# Designing a nanobody against a Streptomyces PknH-like extracellular domain-containing protein

Target sequence: MSGCPALEELSKHSDEVQFATKTSAGFTFGADSELGEELHSDTPSKLSAGLRRLMHAQTSCPTYTMTSGSTPLTVTVHKDSAPRPGPDAYAYTTTLNGPGGTSVLKTAAVRRGNVLVMLVGAPALVDGHIKAAVAKLPAS

Starting nanobody, numbered sequentially rather than by an antibody scheme: QVQLVESGGGLVQPGGRLRLSCAASGFTIIILPMQWYRQSPGTERELVAAIILFSGLTDYGDSVKGRFTISRDNAKTTVYLEMNSLKPEDTATYYCSALSVIGEYWGRGTQVTVSS

Here is the predicted structure of the unmutated complex.
């Protein structure tokens, strides 16, 4: 990580954004459209605090560089409207620019009780599925 | 924590083929790119192939275009490198890497040797 002090600081405390359980799934739509889903479970307070810390860091720097070896990847982040009203709901769009071209991905995250759902994928897929993903979570 | 484990390396004759695998554990979906690098003794590490998870955008080093293919499976945190038409100059240790917003991760590497 280069050019983003908030993400650099978060990486030193990555255990604070790791939760008690994690389950992941991938979904394919059409020929090549894919959506990733992660469910995390922990106490509501740990999920709320960890989600807030992650989302604050992720949206604090509008542009930064990821480098693995000698391969630079310029990352641009735009904070989006939350997928629902109230706390513990966030969305942002990431544009990744590198030698192979440009990729645009959206991330949406919502906590309901002791479960946090995160979606990542093309913006239209995330926008089209986030409400259904939240509706499937157990009530608090 | 995130761990990357490469497998599939070995000894192969020129013109042969190999498939490398990189299995990731402890991953979150906020990991965006996964990559293969290679390094021979006395050289700098070079990019072989990269893929952006969930978008599928790929990139290749010039020396391997048309011969190597990077792909991913259903978990989206497992990637493969299909290597065809192997040459002696492809001999190297191949490393898998992953970038996320909370860290950079590397595997221990797997050896590929292309020799008669």
């Amino acid at each position: 990580m280069s050019g983003c002090p908030a993400l650099e600081e978060l990486s030193k405390h990555s255990d604070e954004v790791q939760f008690a359980t994690k389950t992941s799934a991938g979904f394919t739509f059409g020929a090549d459209s894919e959506l990733g889903e992660e469910l995390h479970s922990d106490t509501p307070s740990k999920l709320s605090a960890g989600l807030r810390r992650l989302m604050h860091a992720q949206t604090s720097c509008p542009t930064y560089t990821m480098t693995s070896g000698s391969t630079p990847l310029t990352v641009t982040v735009h904070k989006d409207s939350a997928p629902r009203p109230g706390p513990d709901a966030y969305a942002y769009t990431t544009t990744l620019n590198g030698p192979g071209g440009t990729s645009v991905l959206k991330t949406a995250a919502v906590r309901r009780g002791n479960v946090l759902v995160m979606l990542v994928g093309a913006p239209a897929l995330v926008d089209g599925h986030i409400k259904a993903a939240v509706a499937k979570l157990p009530a608090s | 924590q995130v761990q990357l484990v490469e497998s599939g390396g070995g000894l192969v004759q020129p013109g042969g083929r190999l498939r490398l695998s990189c299995a990731a554990s402890g991953f979150t979906i906020i990991i965006l790119p996964m990559q293969w690098y290679r390094q021979s003794p006395g050289t700098e590490r070079e990019l072989v192939a990269a893929i952006i998870l969930f978008s599928g955008l790929t990139d290749y080093g010039d020396s391997v275009k048309g011969r190597f293919t990077i792909s991913r499976d259903n978990a989206k945190t497992t990637v493969y490198l299909e290597m065809n038409s192997l040459k002696p100059e492809d001999t190297a240790t191949y490393y898998c890497s992953a970038l996320s917003v909370i860290g950079e991760y590397w595997g221990r590497g797997t050896q590929v040797t292309v020799s008669s």

Every structure and binding outcome here comes from computation, not experiment.

## 1. What does changing binder serine 55 to asparagine do?

Computed binding goes down. In CDR2, asparagine keeps serine's hydrogen bond to target Ser103 and adds packing there, but the pose shifts. Despite some new contacts, binder Phe27 and Tyr37 lose hydrogen bonds, suggesting that the larger side chain fits at a cost elsewhere. The start remains the incumbent, the best design so far and the basis for the next variant.

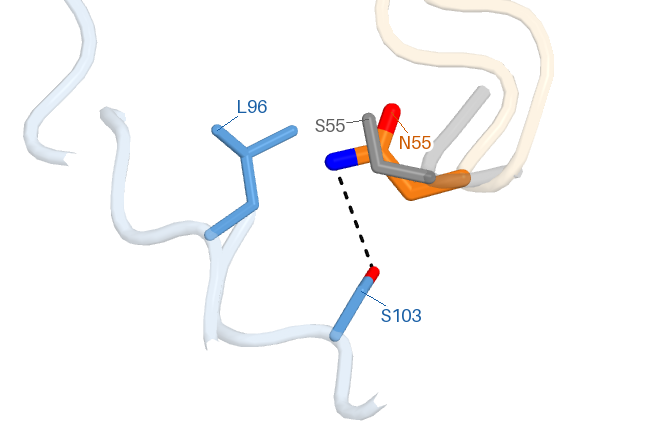
Serine 55 to asparagine near target Leu96 and Ser103, with the old binder overlaid on the new pose (old side chain gray, new orange, target blue). These views use one predicted model apiece and draw its polar contacts as dashes; the text follows the consensus of the predictions, so the two can differ.

## 2. How does isoleucine 29 to valine fare in CDR1?

Predicted binding is essentially unchanged, so the incumbent stays. Isoleucine contacts target Glu38, Met118 and Val120, among others, whereas the shorter valine rests against target Leu54. One hydrophobic contact may compensate for others.

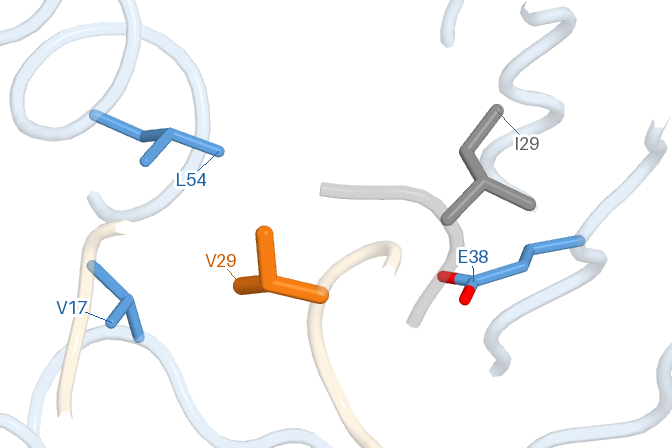
Isoleucine 29 to valine near target Val17, Glu38 and Leu54, with the old binder overlaid on the new pose.

## 3. What about binder isoleucine 29 to tyrosine?

Computed binding holds level, and isoleucine stays. Tyrosine keeps the backbone hydrogen bond and packing with target Glu38 but gives up Met118 and Val120. This position appears tolerant of different sizes.

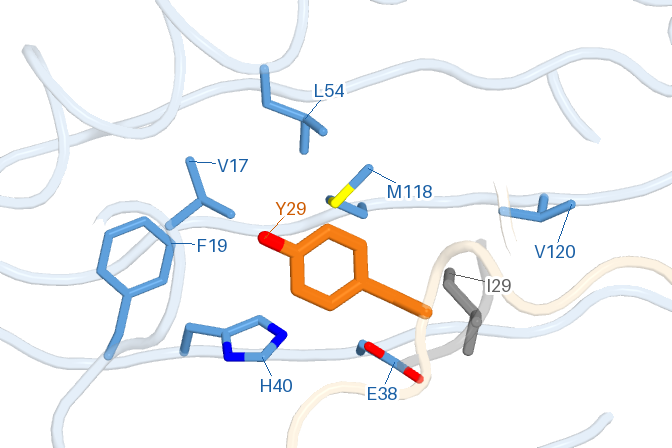
Isoleucine 29 to tyrosine near target Glu38, Met118 and Val120.

## 4. Does serine 97 to histidine matter in CDR3?

Predicted binding is about the same, and the substitution is dropped. Neither side chain touches the target consistently, which probably explains the indifference.

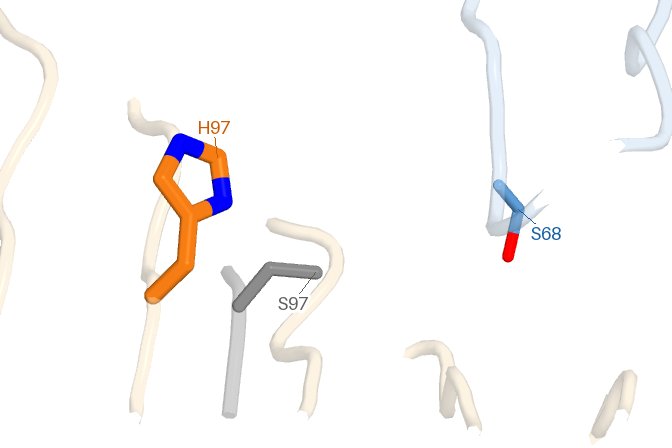
Serine 97 to histidine near target Ser68.

## 5. What follows from leucine 99 to isoleucine in CDR3?

The variant roughly matches the incumbent in predicted binding and is not adopted. Isoleucine loses target Thr67 but still meets Met66 and Ser68, so either aliphatic shape seems adequate.

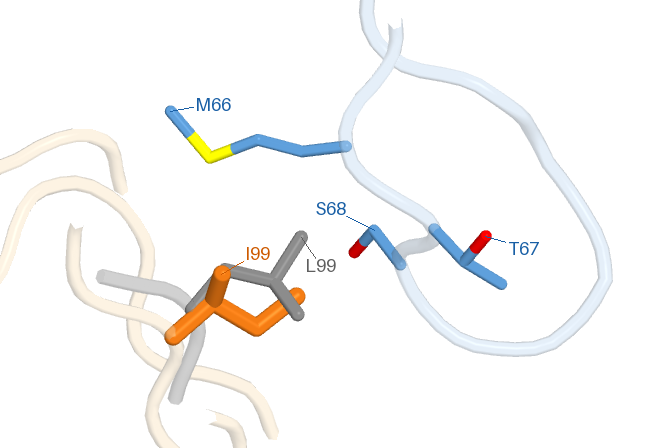
Leucine 99 to isoleucine near target Met66, Thr67 and Ser68.

## 6. How does CDR2 take isoleucine 52 to histidine?

Computed binding goes down sharply, and the variant is discarded. Isoleucine only grazes target Leu73 and Leu105. A polar ring may suit these hydrophobic neighbours badly, but the variant cannot be placed reliably, so no new contacts support that idea.

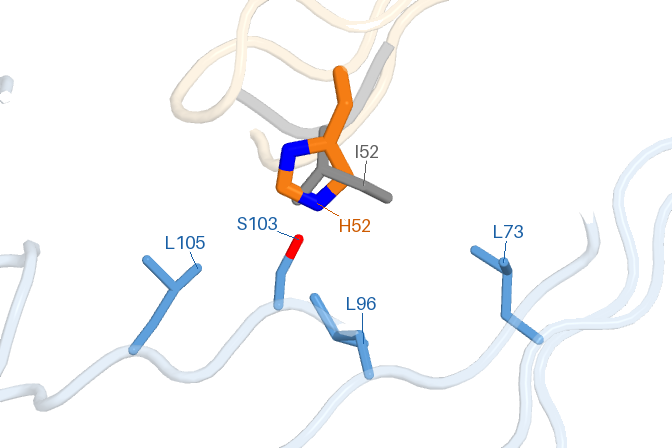
Isoleucine 52 to histidine near target Leu73, Leu96 and Leu105.

## 7. What is the effect of glutamate 104 to lysine in CDR3?

This is a far poorer predicted binder, so glutamate stays. It merely brushes target Gly69, and the lysine variant yields no trustworthy pose. Charge reversal may be responsible, though the contacts do not explain the loss.

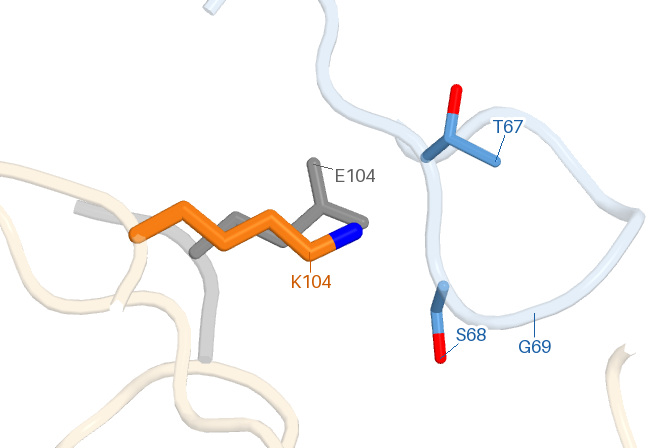
Glutamate 104 to lysine near target Thr67, Ser68 and Gly69.

## 8. And serine 100 to glycine, also in CDR3?

Predicted binding is reduced, leaving the incumbent in place. Serine lightly touches target Met1 and Met66, glycine only Met1. Such faint contacts explain little; glycine may make the loop too flexible.

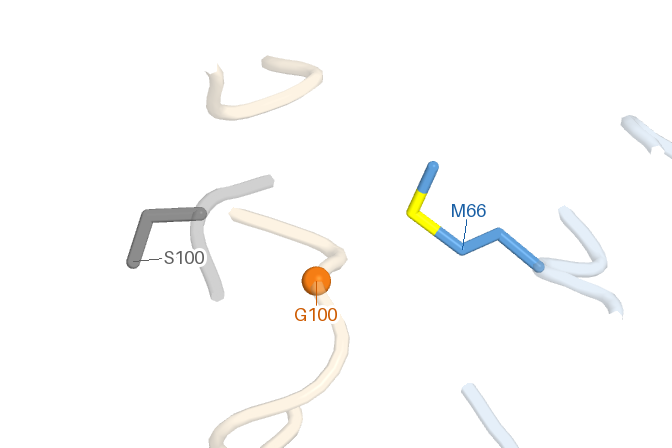
Serine 100 to glycine near target Met66.

## 9. What if the binder combines leucine 32 to phenylalanine, leucine 57 to threonine and leucine 99 to threonine?

Computed binding stays about level, and none is kept. In CDR1, Phe32 adds target Met66 and Leu105 to its Leu96 contact. In CDR2, Thr57 trades some packing for a hydrogen bond to target Ser103, while CDR3's Thr99 retains only target Met66. Gains and losses may cancel.

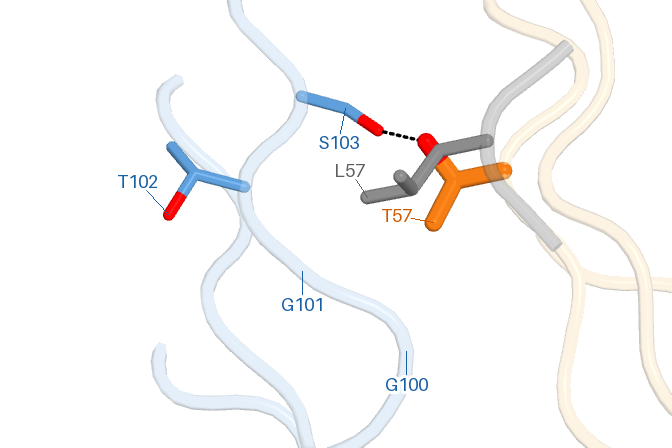
Leucine 57 to threonine near target Gly100 through Ser103.

## 10. Where does phenylalanine 54 to tyrosine in CDR2 lead?

Computed binding goes up, and this variant becomes the incumbent. The ring still lies against target Gly36 and Val120 but leaves Leu35. The added hydroxyl may suit a partly exposed site, although no new contact accounts for the gain.

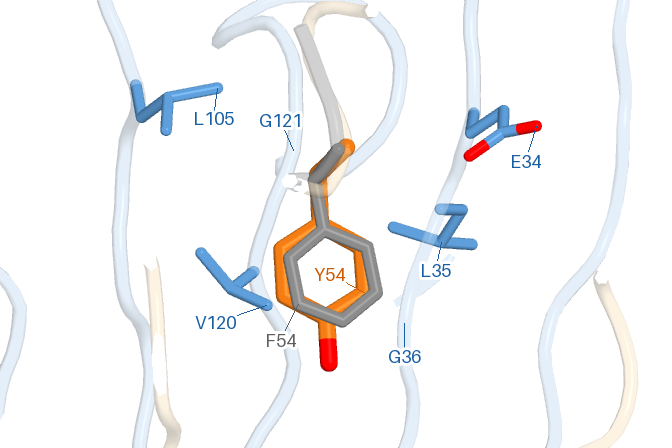
Phenylalanine 54 to tyrosine near target Leu35, Gly36 and Val120.

## 11. How does binder leucine 99 to phenylalanine compare?

It makes a poorer predicted binder and is set aside. The ring keeps target Met66 and reaches Met1, but loses Thr67 and Ser68. Binder Ser97 also loses a hydrogen bond to target Ser68. Since isoleucine and, in combination, threonine are tolerated despite shedding contacts, bulk is the likelier problem.

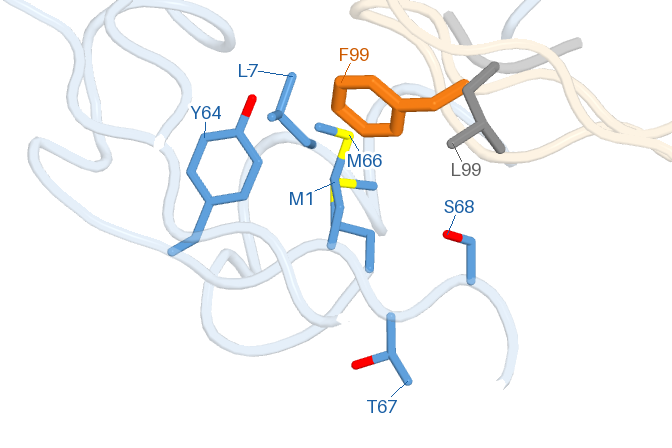
Leucine 99 to phenylalanine near target Met1, Met66 and Ser68.

## 12. What do binder isoleucine 29 to alanine, leucine 57 to isoleucine and isoleucine 102 to leucine do together?

Predicted binding is improved, and all three join Tyr54 in the incumbent. Where Ile29 has come to rest on target Val17 and Leu54, Ala29 meets Glu38 and Met118, with a backbone hydrogen bond to the former. Binder Phe27 gains target Val17, Leu54 and Met118, perhaps using the vacated room.

Binder Ile57 exchanges target Ser103 for Gly100, and CDR3's Leu102 adds target Ser14 to the helical contacts Leu10 and Val17. No single substitution can be credited.

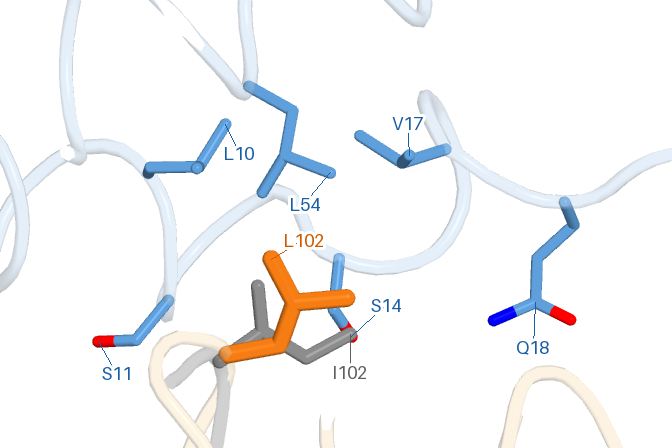
Isoleucine 102 to leucine near target Leu10, Ser14 and Val17.

## 13. What comes of binder phenylalanine 27 to leucine, isoleucine 52 to phenylalanine and serine 55 to alanine?

Together they reduce predicted binding, so the incumbent stands. Binder Leu27 keeps target His40 but loses Val17, Leu54 and Met118. Binder Phe52 presses more firmly on target Leu73, while Ala55 lacks the hydroxyl that bonds to target Ser103. The losses plausibly outweigh the gains, but their effects cannot be separated.

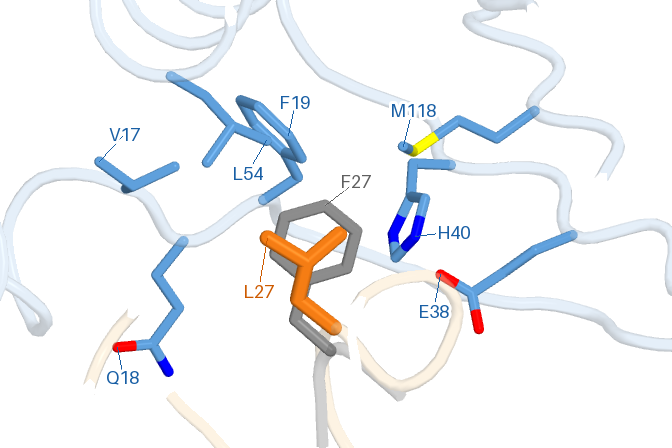
Phenylalanine 27 to leucine near target Val17, His40, Leu54 and Met118.

## 14. What happens with proline 33 to leucine in CDR1?

The result is a better predicted binder and the new incumbent. Proline sits against target Leu73, whereas leucine only skims Ser68, Thr71 and Pro99. Nearby, binder Phe27 takes over from Gly26 in bonding to target Lys22 but loses some packing, and binder Thr28 gains a hydrogen bond to the backbone of target Val17. Removing proline's constraint may let the loop settle differently.

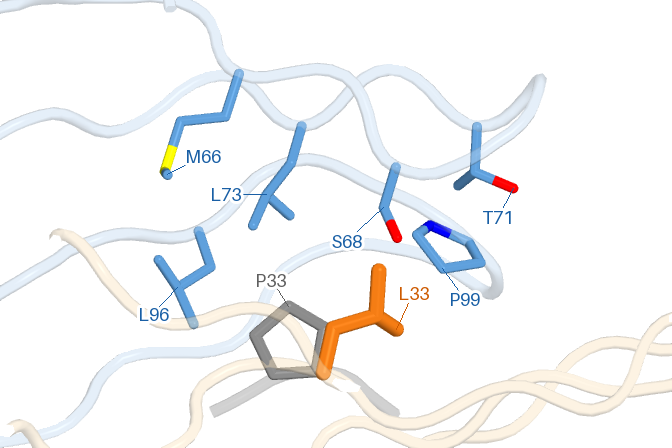
Proline 33 to leucine near target Ser68, Thr71, Leu73 and Pro99.

## 15. How does binder serine 55 to arginine turn out?

Computed binding goes down, and serine stays. Arginine lies along target Ser103 and Leu105 and bonds to the backbone of Val104, but the Ser103 hydrogen bond disappears, as do binder Thr28's contacts with target Val17. As with asparagine, a larger residue seems to disturb distant contacts.

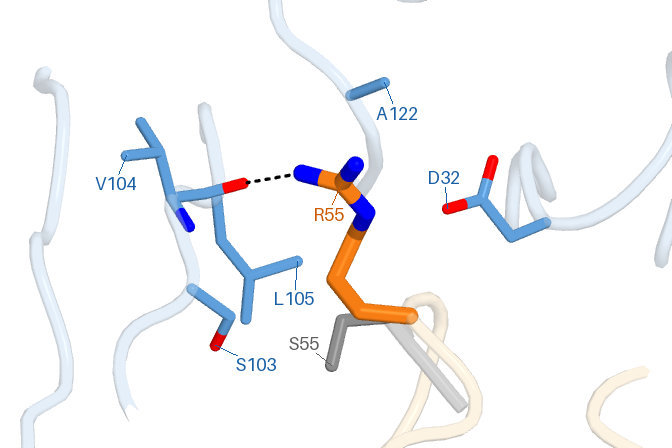
Serine 55 to arginine near target Ser103, Val104 and Leu105.

## What this target wants

Variant 12 is best overall, a far better predicted binder than the start, with a confidently modelled interface. It carries Ala29, Leu33, Tyr54, Ile57 and Leu102.

Final sequence: QVQLVESGGGLVQPGGRLRLSCAASGFTAIILLMQWYRQSPGTERELVAAIILYSGITDYGDSVKGRFTISRDNAKTTVYLEMNSLKPEDTATYYCSALSVLGEYWGRGTQVTVSS

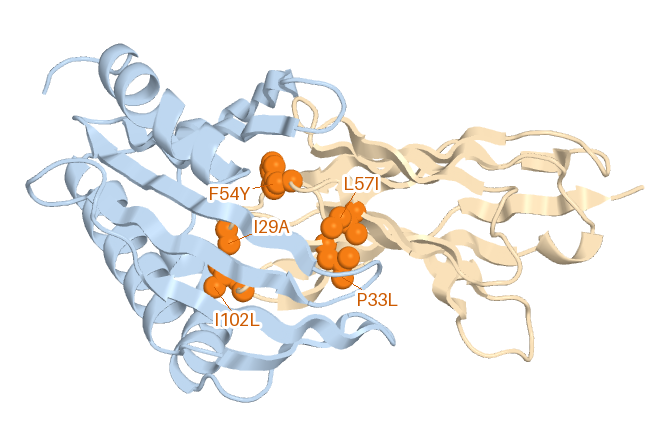
The final complex, with the target pale blue, the binder pale orange and side chains that differ from the start as orange spheres.

The predictions favor hydrophobic packing supported by polar contacts. Binder Tyr54 covers target strand residues Gly36, Leu105 and Val120. Aliphatic binder residues suit other patches: Ile57 at target Gly100, Leu99 at Met66, and Leu102 at Leu10 and Leu54. Binder Gln35, Tyr37 and Glu104 hydrogen-bond to the target's Ser68 to Thr71 stretch, while binder Arg72 forms a salt bridge with target Glu34.

Within the binder, the predictions also favor leucine over proline at 33 and a small hydrogen-bonding serine at 55, while 29 accepts several sizes. They disfavor asparagine or arginine at 55, phenylalanine at 99, glycine at 100 and, most strongly, histidine at 52 or lysine at 104.